Engineer: A tyrosine on one of the target's strands lies amid the site our minibinder covers. The target is a carboxypeptidase-like regulatory domain-containing protein from Aquirufa, possibly just one domain of it.

Its sequence is: MLAFLCLILLPNLEPQTIHGQIMDQRGNTLHGVRITMNHSRTISDTKGQFTINNVSEIGNIRFSAIGYSTYTQTIHAHLKDMKVILKEQIPEIGQQP

The 94-residue binder starts as: GETVVYEVDLPDVDPDSRFFLNVPEPDDPDRHRQVDAEVRAERLPDGRTRVRLTVRAEDADGAGPDEFAIQVVTGDSAMILPAPPNLRQIARRQ

Predicted complex (target, then binder):
Amino acid sequence: MLAFLCLILLPNLEPQTIHGQIMDQRGNTLHGVRITMNHSRTISDTKGQFTINNVSEIGNIRFSAIGYSTYTQTIHAHLKDMKVILKEQIPEIGQQP
Amino acid sequence: GETVVYEVDLPDVDPDSRFFLNVPEPDDPDRHRQVDAEVRAERLPDGRTRVRLTVRAEDADGAGPDEFAIQVVTGDSAMILPAPPNLRQIARRQ
Repeated sequence: MLAFLCLILLPNLEPQTIHGQIMDQRGNTLHGVRITMNHSRTISDTKGQFTINNVSEIGNIRFSAIGYSTYTQTIHAHLKDMKVILKEQIPEIGQQP
Repeated sequence: GETVVYEVDLPDVDPDSRFFLNVPEPDDPDRHRQVDAEVRAERLPDGRTRVRLTVRAEDADGAGPDEFAIQVVTGDSAMILPAPPNLRQIARRQ
């Protein structure tokens, strides 16, 4: 029954693991970035690296951290590795003489 | 239909990679979708890869390059670059 449900619910029948690294636009690695996809979540480590397990081939992967624009993307392809460059939020009211 | 051409120069990227333009959803700017694009890529003399993406205007209008992301896929690895600083529109065609 579980294999039959996986066949019906998962496009590729196999859960995946995605490894990756997250950096800012200057190449600095980002610690503490929250990554979510499907029902799985993880946080980037001190080297900006993450591993998220038990994800499907198709789904939305979201990257969020304080001070950075949240980025979500729909994945339609089989992926094993990701390198993600997050955009820093520039506060519109943060300018002060 | 009407098309728009975007160009970006990327360091340390193989021109034989697959390149995609991701645009924000109209109802959720934090969510990006991949759009159909005709892609041409070439190595520049300085070592960067120049990527030109031709997309339908209806897929790209409503947002600009500072809201797009470039996705680069080599094999089963992806690099995602939201709002790369030199991504720009270079043409619009009927």

How do they meet?

Analyst: Every structure and outcome here is a computed prediction, and none comes from an experiment. That tyrosine, target Y71, touches binder N22, H32, A69, I80 and P82. Binder residues 76 to 80 pair backbones with target K80 to I85, while binder D30 and H32 hydrogen-bond to the backbone of target T72. This design is our first template, meaning the best so far, on which each mutant is built.

Engineer: What does I80D do to the binder?

Analyst: Predicted binding is much weaker. Binder I80 sits in the pairing strand, against target Y71 and M82, and with aspartate there the complex has no reliable arrangement. Burying a charge among those greasy side chains is probably too costly.

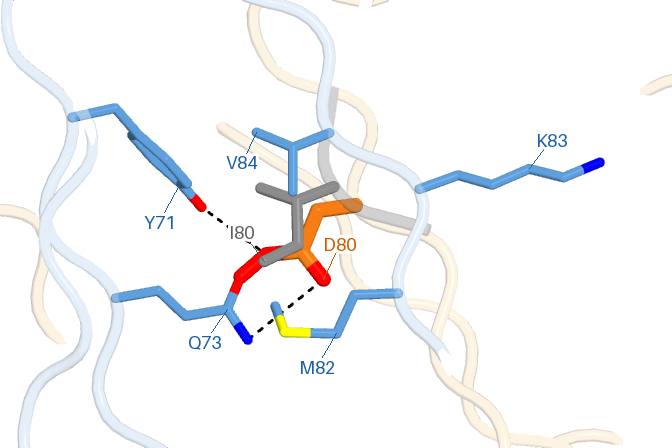
I80D beside target Y71, M82 and V84, with the old side chain gray, the new one orange and target residues blue. These views use one predicted model apiece and draw its polar contacts as dashes; a bond that most other predictions lack is treated as absent in the text.

Engineer: And R31Q, A78D and I80Y together?

Analyst: The modelled interaction gets much weaker. In the template, binder R31 hydrogen-bonds to target N60, and binder A78 rests on target L79. The mutant cannot be placed with confidence. A charge at 78 or a bulky ring at 80 could disrupt the nonpolar packing, but neither is isolated.

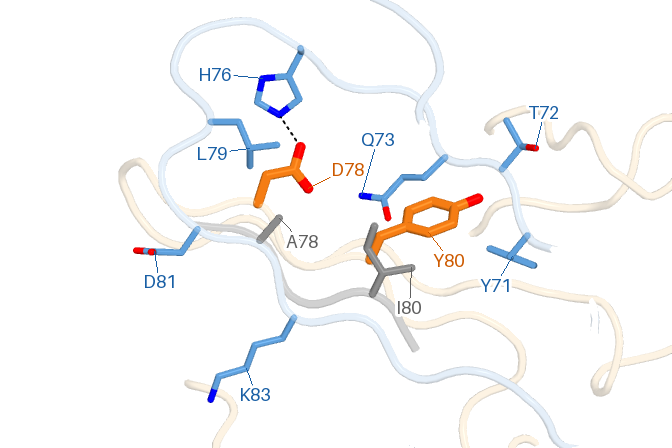
I80Y and A78D near target Y71, Q73, L79 and D81.

Engineer: What about H32Y with A78L?

Analyst: Predicted binding is much stronger, and this becomes the template. Both strand positions keep their backbone bonds and partners, binder Y32 against target Y71 and binder L78 against target L79. The larger side chains may cover those surfaces better, though the credit cannot be divided. Elsewhere, binder P82 gains a backbone hydrogen bond to target Q25, and binder I80 loses touch with target M82.

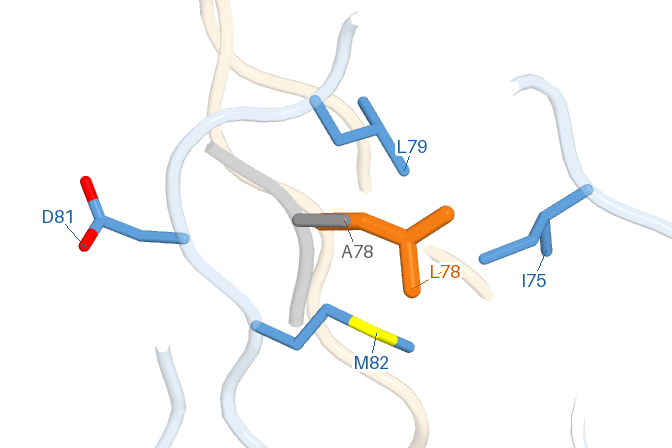
A78L among target I75, L79, D81 and M82.

Engineer: How does P82V fare?

Analyst: The modelled interaction gets much stronger, so the mutation is carried forward. Proline leaned on target I85 but had no amide hydrogen to donate. Valine forms a backbone hydrogen bond with that residue and nestles against target Y71, L86 and K87. Longer strand pairing and broader packing plausibly both contribute.

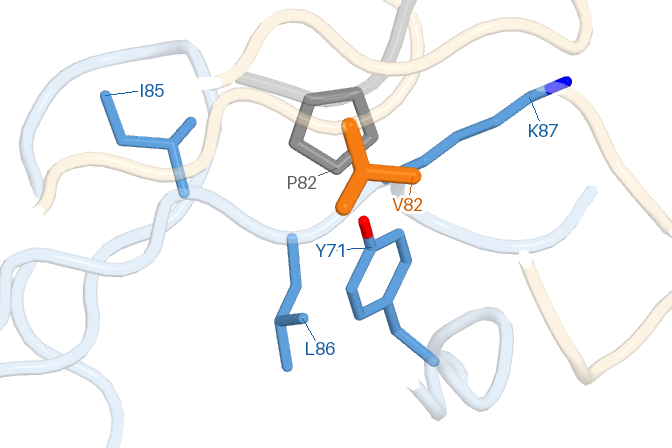
P82V with target Y71, I85, L86 and K87.

Engineer: Suppose we add Y32W and A83F?

Analyst: That makes predicted binding much weaker. Binder Y32 lay against target Y71, and the binder's loop residue A83 against target K87. No dependable bound structure emerges, so crowding by either larger ring is only a guess.

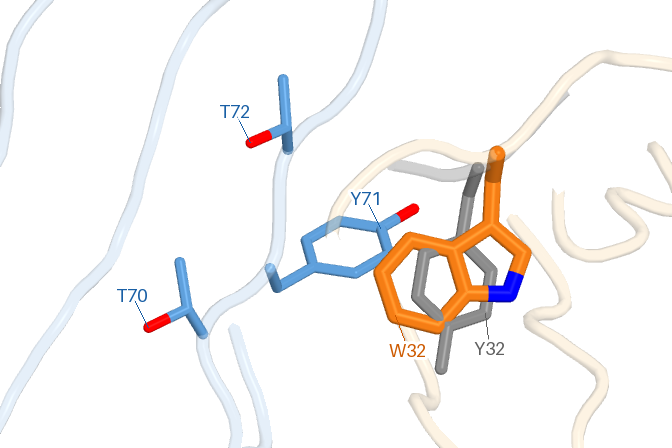
Y32W beside target T70, Y71 and T72.

Engineer: What comes of R31E, D76E and V82I?

Analyst: Predicted binding is weaker. Binder E31 gives up the hydrogen bond to target N60 and rests on T72 instead, while binder E76 preserves the salt bridge to target K80. Binder I82 keeps its backbone bonds but loses target K87. Either loss could matter.

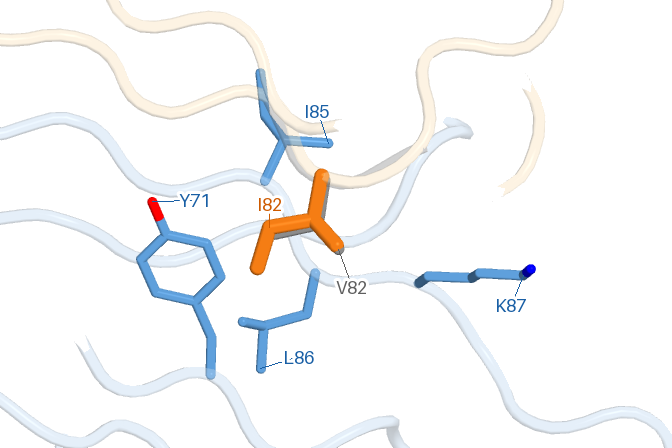
V82I near target Y71, I85, L86 and K87.

Engineer: And R31T by itself?

Analyst: The modelled interaction is essentially unchanged, and the template stays. Threonine in this binder loop only grazes target T72 and drops the bond to target N60, suggesting that bond is worth little.

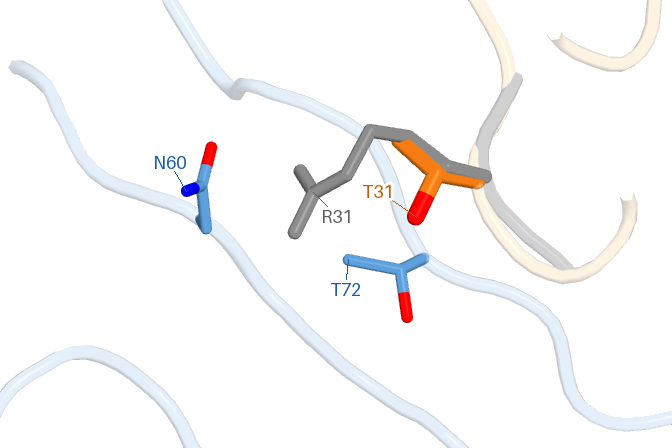
R31T with target N60 and T72.

Engineer: What happens with F68L, Q71N and N86D?

Analyst: Predicted binding is stronger, and all three enter the template. Binder N71 retains glutamine's hydrogen bond to target Q73 with a shorter side chain. Binder loop positions 68 and 86 make no lasting target contact before or after. Meanwhile, binder I80 gains target F63 and M82, and binder V82 gains target I85. The strand may seat more snugly, but no single mutation can be credited.

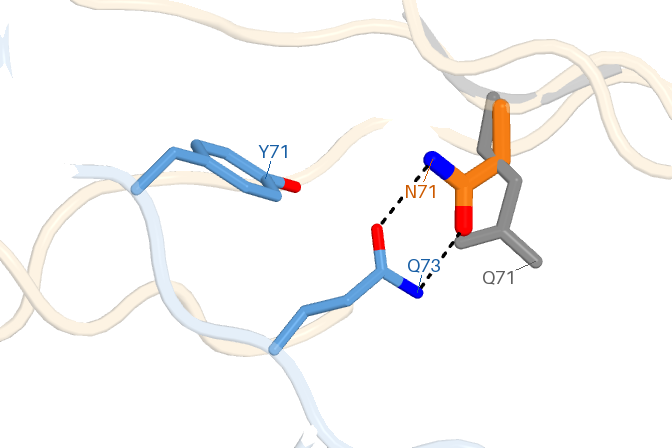
Binder Q71N beside target Y71 and Q73.

Engineer: How about R31P, V82A and P85Q?

Analyst: The modelled interaction gets much weaker. Binder A82 still pairs with target I85, but of valine's packing partners only L86 remains. Binder Q85 merely brushes target Q25, where proline had rested, and binder N22 loses its hydrogen bonds to target Y71 and Q73. Binder P31 does settle against target N60 and T72, apparently without making up for the losses.

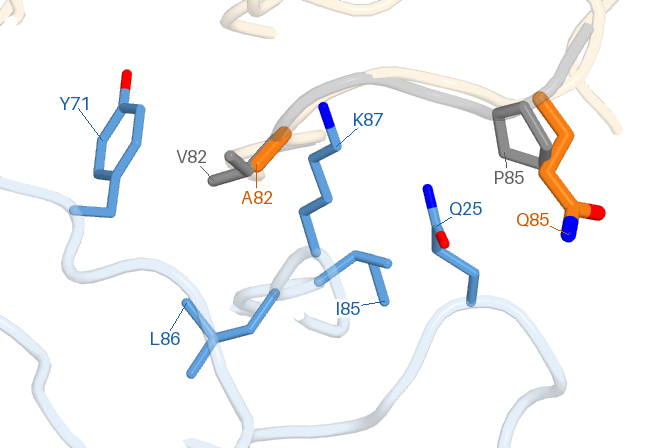
V82A and P85Q near target Q25, Y71, I85 and L86.

Engineer: What does V82W do alone?

Analyst: It leaves predicted binding weaker. Tryptophan reaches target S69 and T70, but loses the packing against target I85 and the backbone bond to Q25. Binder P85 also comes away from target Q25. The ring seems too large to fit without shifting its neighbours.

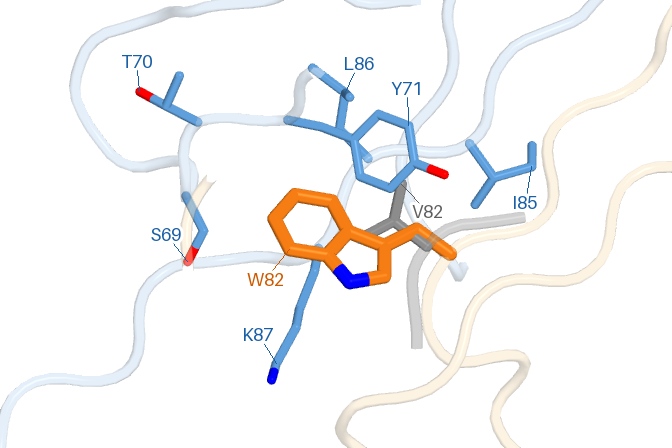
V82W among target S69, T70, Y71, L86 and K87.

Engineer: And D30E with V82N?

Analyst: Predicted binding holds about level, so neither is kept. Binder E30 adds a salt bridge to target R62. Binder N82 keeps the strand pairing and still meets target Y71 and K87, but loses its other contacts. Asparagine, close to valine in size, may be tolerated, or a gain at 30 may offset a loss at 82.

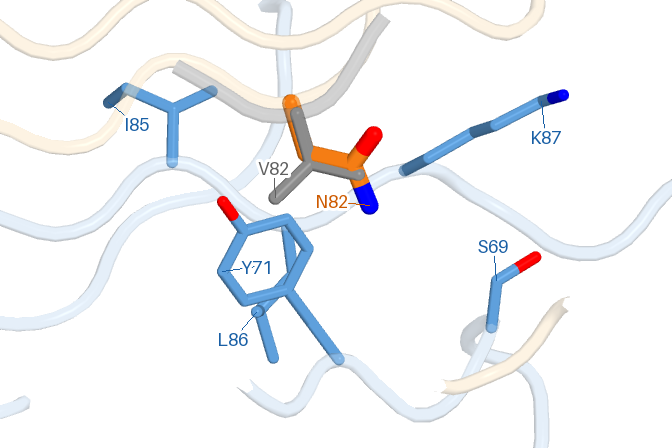
V82N beside target Y71, I85, L86 and K87.

Engineer: Where do A69I and D76V lead?

Analyst: To a much weaker modelled interaction. Binder V76 keeps the loop's backbone bonds but cannot form aspartate's salt bridge with target K80. Binder I69 touches target Y71 as alanine did, while binder N22 loses both its hydrogen bonds and binder I80 loses target M82. The missing charge, extra bulk beside the tyrosine, or both may be responsible.

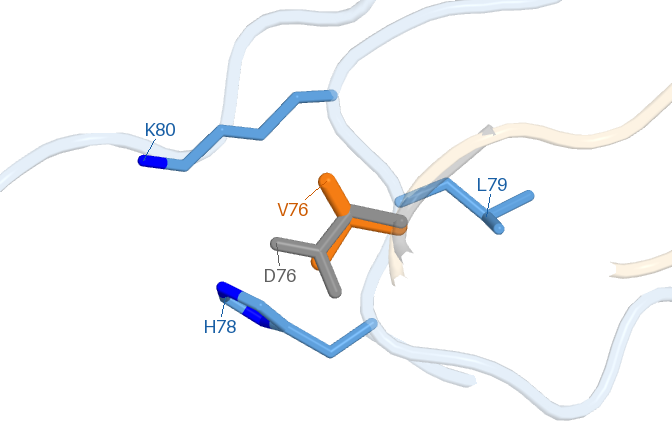
D76V next to target H78, L79 and K80.

Engineer: What is the effect of M79T?

Analyst: Predicted binding stays about the same, and methionine remains. Either side chain lies against target K83. Neighbouring side chains in a strand point opposite ways, so binder 79 probably faces away from the greasy patch under 78 and 80.

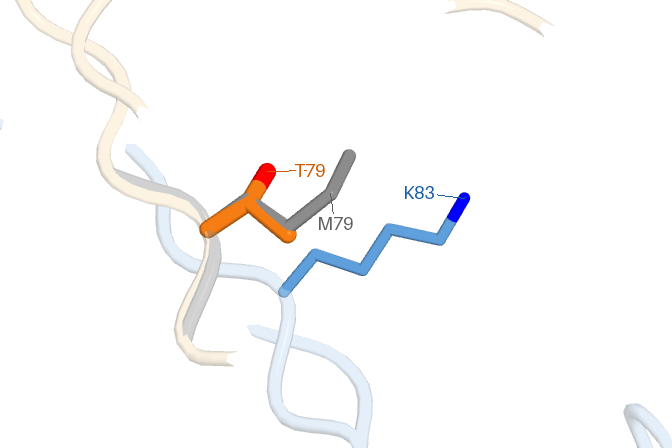
M79T against target K83.

Engineer: And D66Q, M79Q and I80M?

Analyst: The modelled interaction gets weaker. Binder Q66 and Q79 preserve the contacts with target K87 and K83, respectively. Binder M80 exchanges target Y71 for Q73, binder N22 loses its bonds to both, and binder V82 leaves target K87. Flexible methionine may fit less well than branched isoleucine, though the other mutations could contribute.

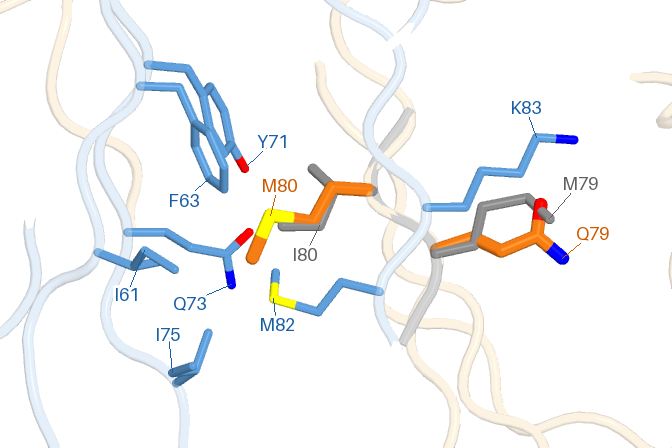
I80M and M79Q with target F63, Y71, Q73, M82 and K83.

Engineer: What about R31Q on its own?

Analyst: There is no real change in predicted binding, or in the template. Arginine by now only skims target N60 and T72, and glutamine rests on the latter. This suggests that the earlier mutant containing R31Q suffered from its mutations at 78 or 80, although the template has changed since.

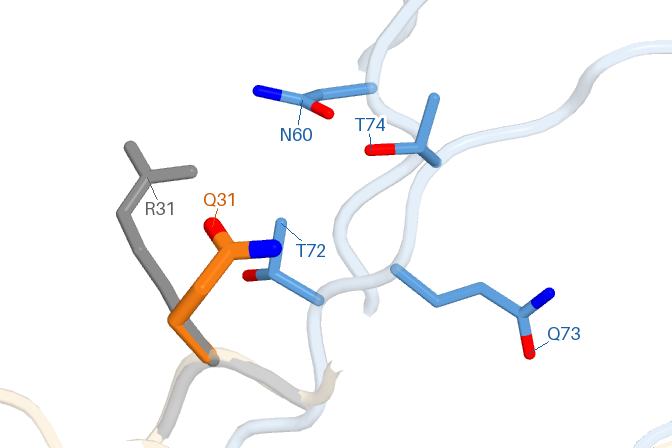
R31Q near target N60, T72, Q73 and T74.

Engineer: How does I80V compare?

Analyst: The modelled interaction is about as strong as before, and isoleucine stays. Valine loses target F63 and M82 but retains Y71, V84 and the backbone pairing. Binder N22 also loses its bond to target Q73. A smaller branched, nonpolar side chain appears sufficient here.

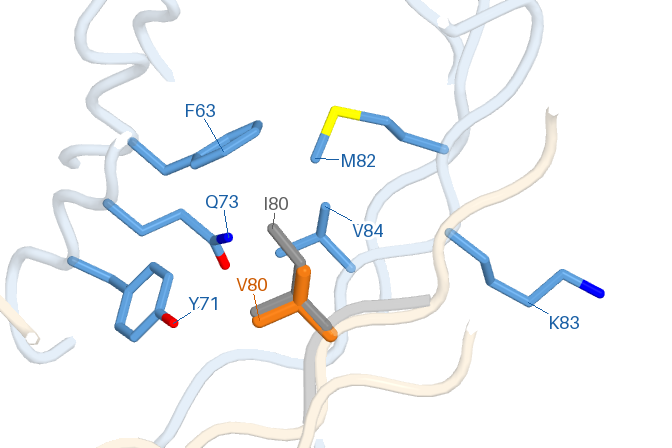
I80V among target F63, Y71, M82 and V84.

Engineer: What do S77Y, L78Y and I80L give?

Analyst: Much weaker predicted binding. Binder Y77 lies against target D81 and K83, where serine made little contact, and binder Y78 adds a hydrogen bond to target Q73. However, binder L80 loses target M82, binder D76 loses its backbone bond with target D81, and binder N22 lets go of target Y71. The rings, or leucine's different branching, may distort the paired strand despite the new contacts.

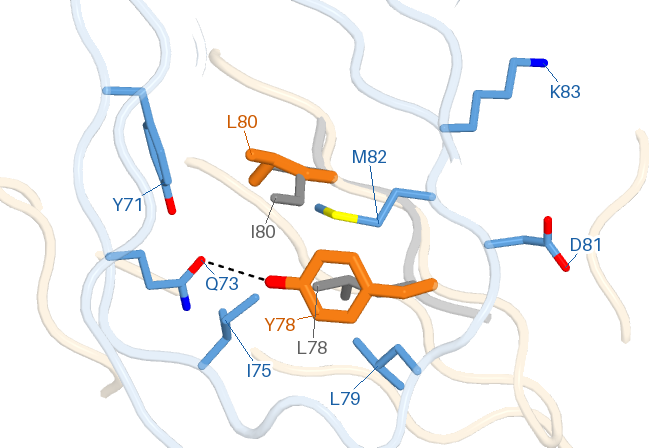
I80L and L78Y beside target Y71, Q73, L79 and M82.

Engineer: And D30S?

Analyst: Predicted binding is effectively level, so the template stands. Serine, like aspartate, touches target T70 and pairs with the backbone of target T72. This binder loop position seems not to need its charge.

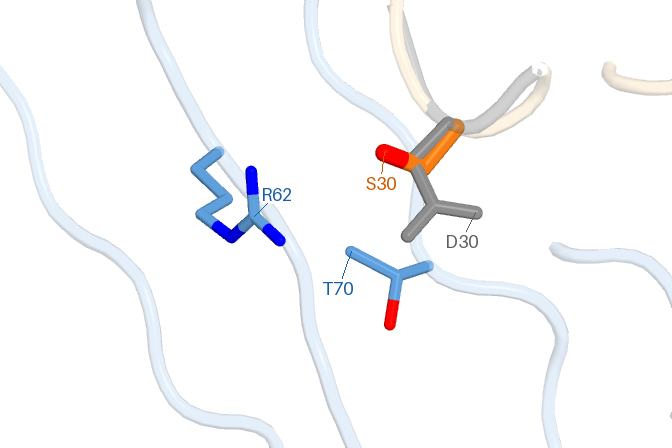
D30S near target R62 and T70.

Engineer: Which design comes out best overall?

Analyst: The one carrying H32Y, F68L, Q71N, A78L, P82V and N86D. Its predicted binding is much stronger than the starting design's, and its interface is modelled with confidence.

Its sequence is: GETVVYEVDLPDVDPDSRFFLNVPEPDDPDRYRQVDAEVRAERLPDGRTRVRLTVRAEDADGAGPDELAINVVTGDSLMILVAPPDLRQIARRQ

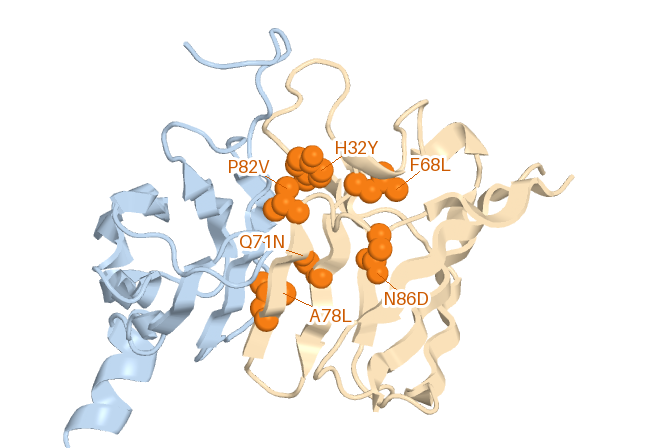
The whole final complex, with the target pale blue, the binder pale orange and side chains that differ from the start as orange spheres.

Engineer: So what does this target want from a binder?

Analyst: The predictions favor backbone pairing along target K80 to I85, with moderately sized nonpolar side chains beside it. That means leucine at binder 78 against target L79 and M82, and isoleucine or valine at binder 80 against target Y71 and V84. At binder 82 they favor a free backbone amide and a side chain of about valine's size.

Around target Y71, the favored design has tyrosine at 32, alanine at 69 and a hydrogen bond from N22, which several mutants with weaker predicted binding lose. Binder N71 bonds to target Q73, and an acid at binder 76 meets target K80. Support for the choices at 32, 69, 71, 76 and 78 comes only from combined mutations. Binder 30, 31 and 79 look more forgiving.

The predictions argue against aspartate at 80 and proline or tryptophan at 82. Less certainly, they disfavor alanine at 82, losing the acid at 76, and adding large rings at 77, 78 or 83. Extra contacts seem to offer little when they disturb the strand pairing or the arrangement around the target's tyrosine.